The target is D-ribose pyranase from Oscillospiraceae.

Target sequence: MLETGLINRPMSDLLVSLGHTDCIAIADAGLPLPVGVPVVDVSLKVNMPTMTDVLEEVLQYFLCERYLLAAELERANPSIYRQTTDLLQKSLGAPEREIINHEDLKRKLSSCKGIIRTGDFHAYSNVLLYAGSSSRFTRECT

Starting minibinder sequence: NMDEEKKRKLIEENWDELKEVRKEYGLPPLTKEEVFERFKSVAYLVAGLSPSEQLDALIFLLKQ

In silico complex, binder last:
Amino acid sequence: MLETGLINRPMSDLLVSLGHTDCIAIADAGLPLPVGVPVVDVSLKVNMPTMTDVLEEVLQYFLCERYLLAAELERANPSIYRQTTDLLQKSLGAPEREIINHEDLKRKLSSCKGIIRTGDFHAYSNVLLYAGSSSRFTRECT
Amino acid sequence: NMDEEKKRKLIEENWDELKEVRKEYGLPPLTKEEVFERFKSVAYLVAGLSPSEQLDALIFLLKQ
Repeated sequence: MLETGLINRPMSDLLVSLGHTDCIAIADAGLPLPVGVPVVDVSLKVNMPTMTDVLEEVLQYFLCERYLLAAELERANPSIYRQTTDLLQKSLGAPEREIINHEDLKRKLSSCKGIIRTGDFHAYSNVLLYAGSSSRFTRECT
Repeated sequence: NMDEEKKRKLIEENWDELKEVRKEYGLPPLTKEEVFERFKSVAYLVAGLSPSEQLDALIFLLKQ
């Protein structure tokens, strides 16, 4: 048993499989998901976990160099947008932010190595995360 | 799964409102069957909720 850290085995298996520039998504409960991309469904009940709940945990173990959010998120859910950007700004990778429209974000899902599906029922609560270089991962000592 | 007819009935009874969500958000229209398939994808999360809360979940799904 892990003393600390991420204990969901399918999620941790996904994260350790990633190489530089690989992408994962953390998705709300309703995002249409592409055929053929592995899905790690962590939803428990409505709004549990939220996208930001999962993001906070993933960033303990995932060095992110770039992330994508839908422009619609800030307009529809500004507090979720701010919480998301604050978590990412404070993360070890200090990743670059990219804002795209929701339809383009959906089209990028087919290129992800995996999608973590949450129980989040707030519209547009999705983030795509791009893995940083493997040299950055060597600083994840516990 | 025992609720499939109930889910379809909820969609049928509210169809005019559900169609308007897609138009309000500038999204391509969906068929009733496509809406039903999306509803199935969250059914396990909303199964114990009231019909009005399940309608709220449908509306959330259609903003996507």

Every structure and change in binding described here is a computed prediction, not a measurement.

The first candidate changes binder leucine 45 to alanine. This leucine, in the second helix, rests against the target's Ser43, Lys45 and Phe121. The variant is predicted to bind the target less well. Alanine keeps only the contact with Lys45, probably because a methyl group is too short to reach the serine and the aromatic ring. The starting design remains the parent sequence.

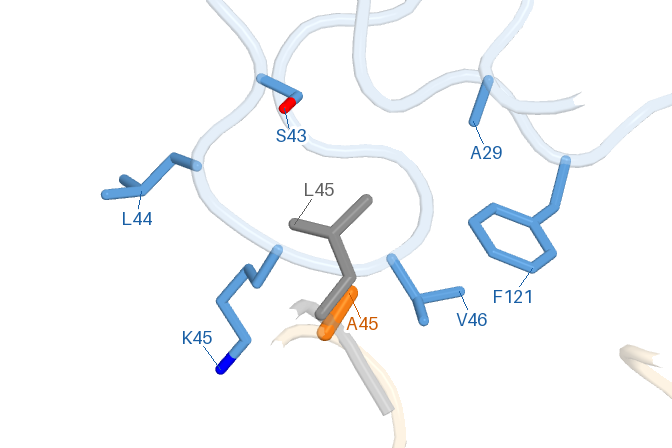
Leucine 45 to alanine near target Ser43, Lys45 and Phe121, with the old side chain in gray, the new one in orange and target residues in blue. Each close-up shows one of several predicted models, with close polar atoms joined by dashes; the text counts only contacts that most of the models share.

The next mutation is lysine 63 to proline, in the binder's third helix, where the lysine's backbone forms a hydrogen bond to target Tyr124. Introducing proline is predicted to lower binding sharply, and it is not kept. No reliable pose emerges. Proline lacks an amide hydrogen and restricts the backbone, so it may distort the helix end that meets the target.

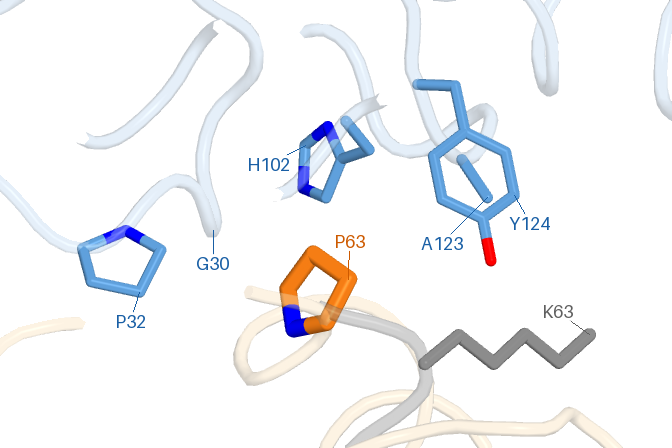
Lysine 63 to proline, overlaid on the parent's pose, near target His102, Ala123 and Tyr124.

One candidate combines serine 41 to glutamate, valine 42 to leucine and leucine 61 to tyrosine. In the parent sequence, the backbone of Ser41 bonds to target Arg117, Val42 lies against target Ala29 and Phe121, and Leu61 meets target Gly30. The variant's modelled grip loosens greatly, and the set is dropped. Its placement on the target is uncertain. All three side chains grow, which could crowd the interface, but this candidate cannot apportion the blame.

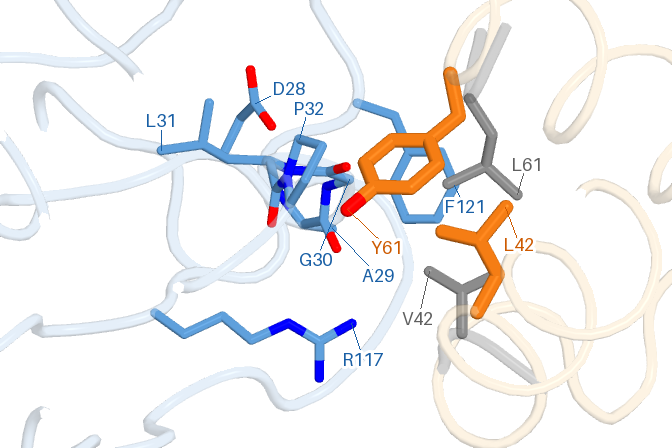
Valine 42 to leucine and leucine 61 to tyrosine, overlaid on the parent's pose, near target Ala29, Gly30 and Phe121.

Glutamine 64 to tyrosine alters the binder's last residue. The glutamine forms hydrogen bonds to target Asp28 and His102, lies against Gly30 and Pro32, and bonds through its backbone to Lys106. If tyrosine is substituted, binding is expected to go down steeply, so glutamine stays. The variant has no dependable pose; a rigid aromatic ring is probably too large for this partly polar niche.

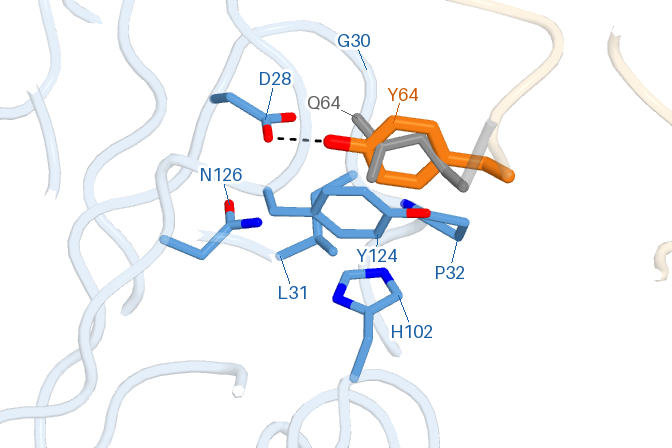
Glutamine 64 to tyrosine near target Asp28, Gly30, Pro32 and His102.

Phenylalanine 60 to asparagine concerns the third helix, where the binder's ring sits between two target loops, one bearing Asp28, Ala29 and Gly30 and the other Phe121, His122 and Ala123. With asparagine in place, predicted binding falls far below that of the parent sequence. The complex cannot be modelled with confidence, and the mutation is discarded. A small polar amide presumably cannot replace the ring's broad nonpolar surface.

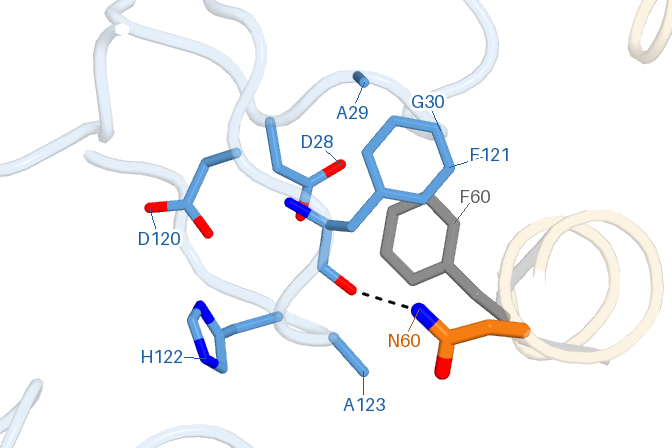
Phenylalanine 60 to asparagine near target Asp28 to Gly30 and Phe121 to Ala123.

Another candidate changes phenylalanine 60 to isoleucine, placing an aliphatic side chain between the same target loops. This variant is predicted to bind much worse and is set aside. Again no trustworthy pose is found. Hydrophobicity alone therefore seems insufficient, and the size and flatness of the ring probably matter too.

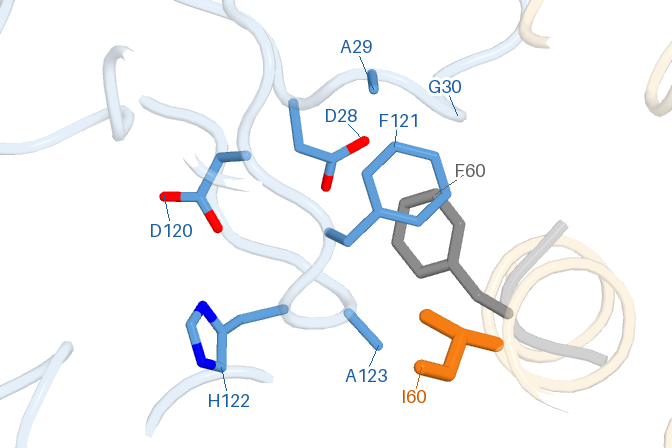
Phenylalanine 60 to isoleucine near target Ala29, Gly30, Phe121 and His122.

Leucine 45 to tyrosine revisits the binder residue that covers target Ser43, Lys45 and Phe121. Introducing tyrosine lowers predicted binding, and leucine is retained. The resulting pose is too uncertain for its contacts to be read. Taken with the alanine candidate, this suggests a space suited to a medium-sized nonpolar side chain.

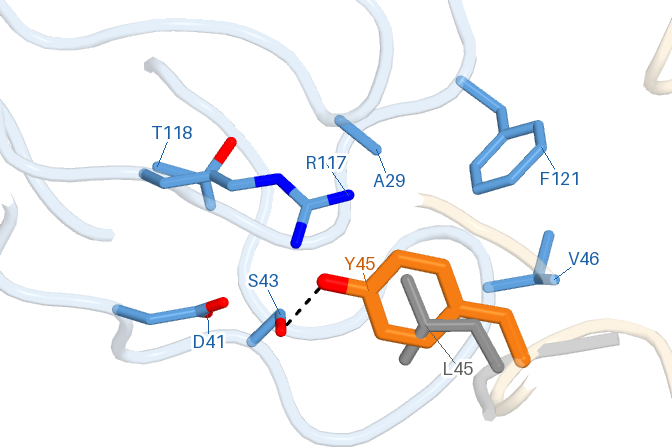
Leucine 45 to tyrosine near target Ser43, Arg117 and Phe121.

The neighboring mutation, valine 46 to methionine, replaces a second-helix residue that leans on target Phe121. The computed grip on the target loosens, leaving the parent sequence unchanged. Methionine still touches Phe121, but binder Leu61 loses its contact with target Gly30. The longer side chain may shift how the binder's helices sit on the target.

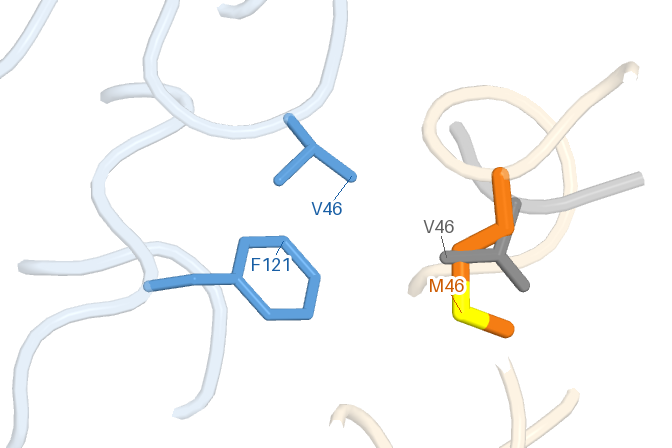
Binder valine 46 to methionine near the target's Val46 and Phe121.

Leucine 61 to tyrosine now appears alone, at the third-helix position that meets target Gly30. If this mutation is applied, predicted binding goes down markedly, and it is rejected. No convincing pose remains. Glycine allows close approach to the target backbone, which may leave little room for a large ring. The mutation could by itself account for the earlier triple candidate's result, though that does not clear its companions.

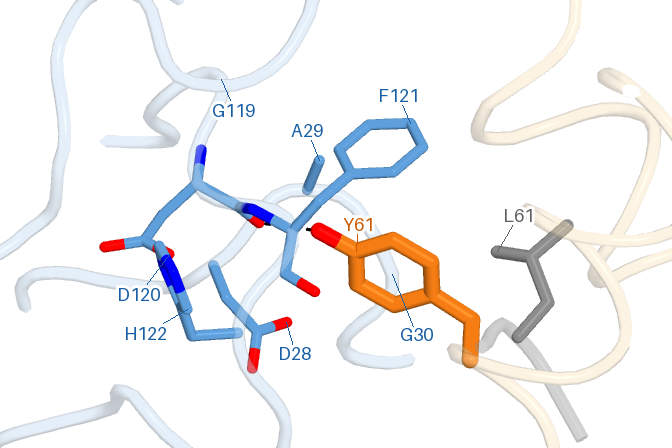
Leucine 61 to tyrosine near target Ala29, Gly30 and Phe121.

Phenylalanine 60 to aspartate puts a charge where the binder's ring contacts the target loops around Gly30 and Phe121. With aspartate in place, expected binding falls steeply, and phenylalanine stays. The binder's position is again unresolved. Beyond the loss of the ring, a carboxylate would be costly to bury and might be repelled by target Asp28.

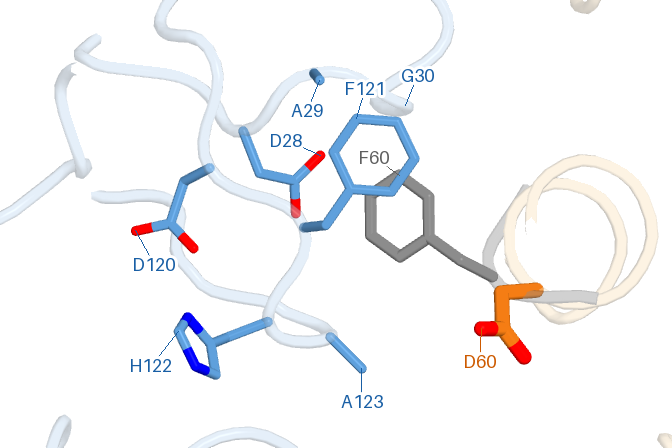
Phenylalanine 60 to aspartate near target Asp28, Gly30 and Phe121.

Glutamine 64 to asparagine shortens the terminal side chain that bonds to target Asp28 and His102 and touches Gly30 and Pro32. The variant is predicted to bind better and becomes the parent sequence. Asparagine gives up the bond to Asp28 and forms one to the backbone of Gly30, while preserving the contacts with Pro32, His102 and Lys106. Binder Lys63 loses its backbone bond to target Tyr124. The shorter polar side chain may simply fit this niche more comfortably.

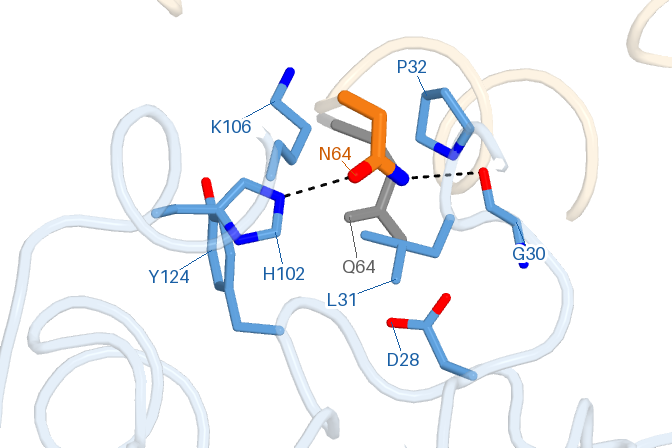
Glutamine 64 to asparagine near target Gly30, Pro32, His102 and Lys106.

The following candidate carries leucine 27 to glutamate, arginine 38 to lysine and phenylalanine 60 to leucine. Leu27, in a binder loop, only grazes target Glu103, and Arg38, in the second helix, brushes target Pro32, whereas Phe60 is seated between the two target loops. Introducing the three is predicted to lower binding greatly, and none is adopted. No credible pose is obtained. Earlier results make loss of the ring the likeliest cause, although a new negative charge near Glu103 could contribute.

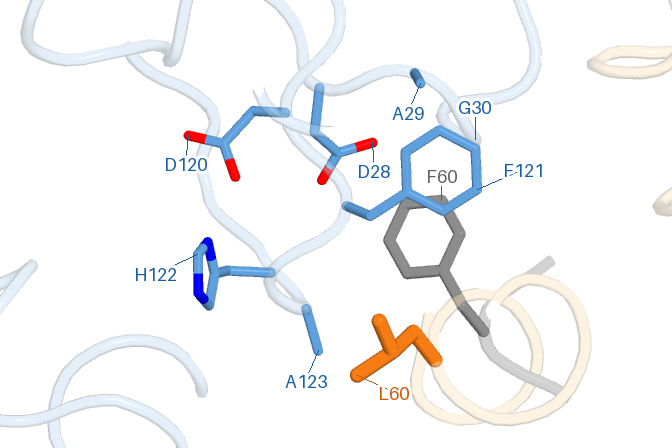
Phenylalanine 60 to leucine, one of the three mutations, near target Ala29, Gly30 and Phe121.

Tyrosine 44 to arginine changes a second-helix residue that forms a hydrogen bond to target Ser43. The modelled grip tightens, and arginine joins Asn64 in the parent sequence. It still bonds to Ser43, now also to that residue's backbone, and forms a salt bridge with target Asp41. These additions plausibly outweigh the cost of bringing a positive charge close to target Arg117.

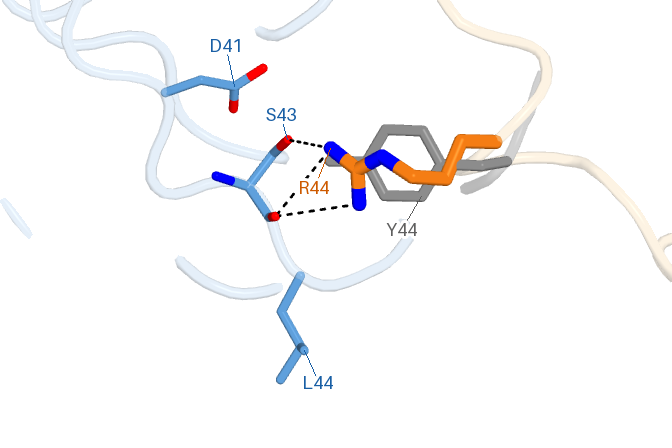
Tyrosine 44 to arginine near target Asp41, Ser43 and Leu44.

Phenylalanine 60 to leucine is next made on its own. In the current parent sequence the ring touches target Asp28, Gly30, Phe121, His122 and Ala123. If leucine takes its place, binding is predicted to go down sharply, so the mutation is not retained. Leucine reaches only Phe121, which supports the inference that the ring is needed to span both loops.

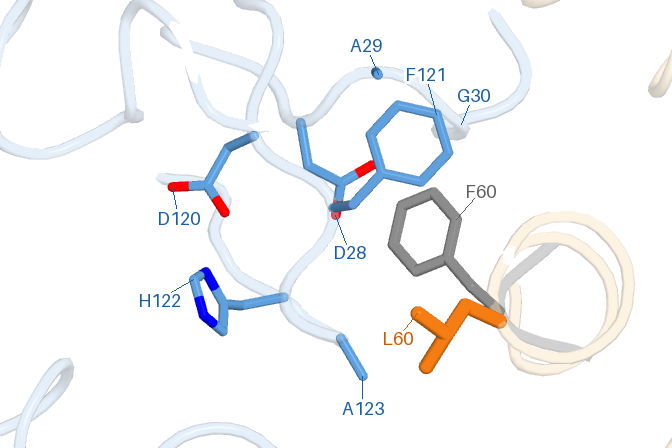
Phenylalanine 60 to leucine near target Asp28, Gly30, Phe121 and His122.

Asparagine 64 to serine further shortens the terminal residue, which engages target Gly30, Pro32, His102 and Lys106. With serine in place, predicted binding stays about level, and the parent sequence keeps asparagine. Serine preserves the bonds to His102 and Lys106 but leaves Gly30 and Pro32, while binder Lys63 regains its backbone bond to target Tyr124. The gain and losses may roughly cancel, and either small polar residue appears to suit the position.

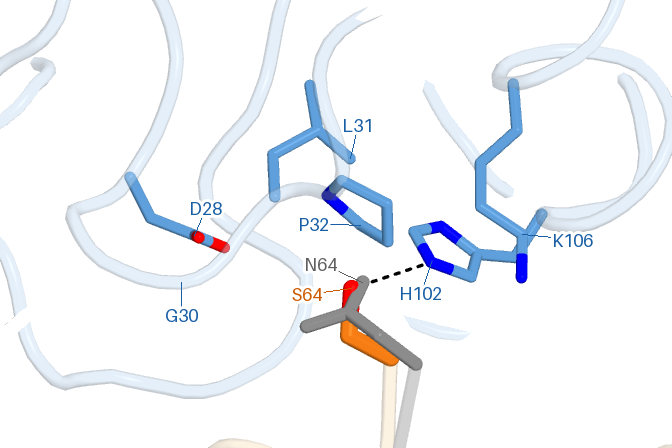
Asparagine 64 to serine near target Gly30, Pro32, His102 and Lys106.

Valine 46 to glutamine places a polar side chain where the binder rests on target Phe121. This variant is predicted to bind far worse and is abandoned. Glutamine makes no lasting contact with the target. Binder Ser41 also loses its bond to target Arg117, Arg44 no longer lies near that residue, and Leu61 parts from target Gly30. As with methionine, extra length may unsettle the interface, here compounded by the loss of nonpolar contact.

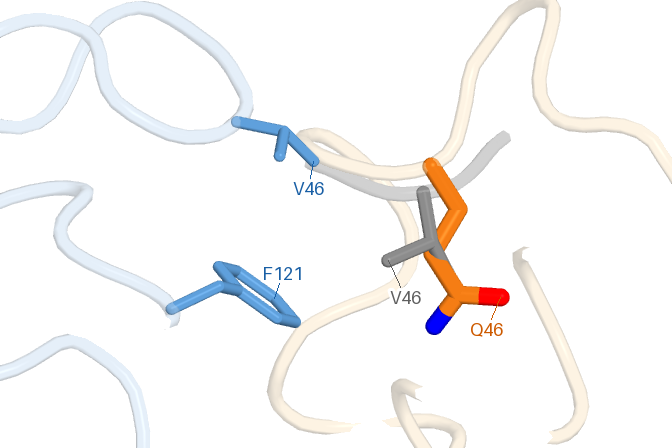
Binder valine 46 to glutamine near the target's Val46 and Phe121.

A further candidate combines tyrosine 25 to histidine, alanine 43 to glutamate and leucine 61 to isoleucine. Tyr25, in the first helix, skims target Tyr124; Ala43, in the second, has no consistent target contact; and Leu61 lies against target Gly30. Introducing the set raises predicted binding, and all three are carried forward. His25 still only skims Tyr124, Glu43 has no lasting target contact, and Ile61 touches Gly30 only lightly. Binder Arg44 loses its bond to the backbone of target Ser43. These contacts do not explain the gain, and no single mutation can be credited.

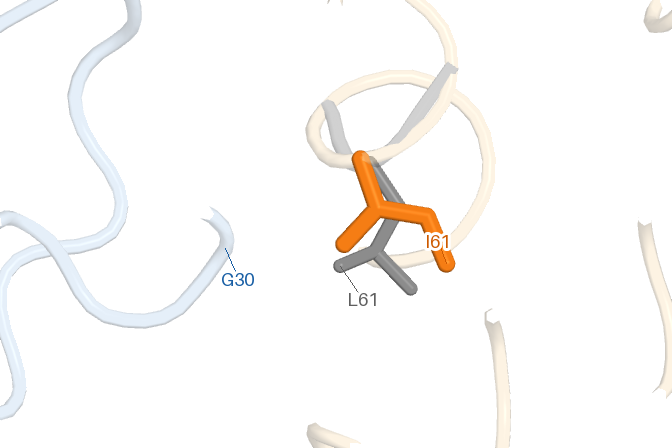
Leucine 61 to isoleucine, one of the three mutations, beside target Gly30.

That candidate is the best design overall. It differs from the start at His25, Glu43, Arg44, Ile61 and Asn64, and is predicted to bind far better, with a confidently modelled interface.

Final sequence: NMDEEKKRKLIEENWDELKEVRKEHGLPPLTKEEVFERFKSVERLVAGLSPSEQLDALIFILKN

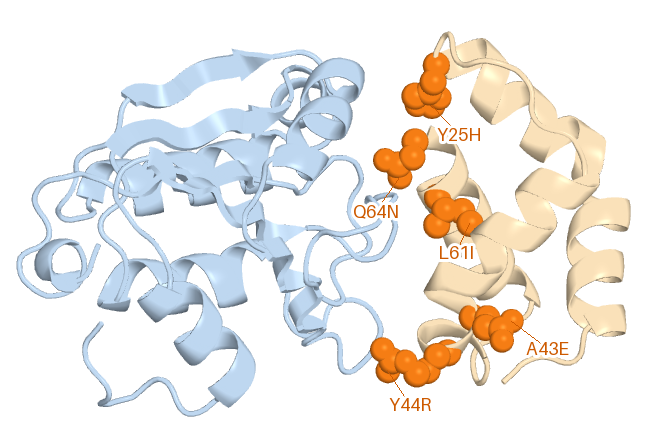
The final complex, with the target in pale blue, the binder in pale orange and side chains that differ from the start as orange spheres.

For this target, the predictions favor a nonpolar cluster around Phe121 bordered by polar contacts. Binder Phe60 is central, spanning the target loops at Asp28 to Gly30 and Phe121 to Ala123, and no aliphatic, polar or acidic replacement tried can stand in for it. Val42, Leu45, Val46 and Ala57 complete the cluster, with a medium-sized aliphatic side chain preferred at position 45 and a compact nonpolar one at 46.

At the edges, the predictions favor arginine at binder position 44, facing target Asp41 and Ser43, and a small polar residue at 64, bonding to target His102 and, through its backbone, Lys106. The backbone bond from binder Ser41 to target Arg117 persists in the final design, and position 61 accommodates leucine or isoleucine. The changes to avoid are loss of the ring at 60, tyrosine at 45, 61 or 64, alanine at 45, longer side chains at 46 and proline at 63.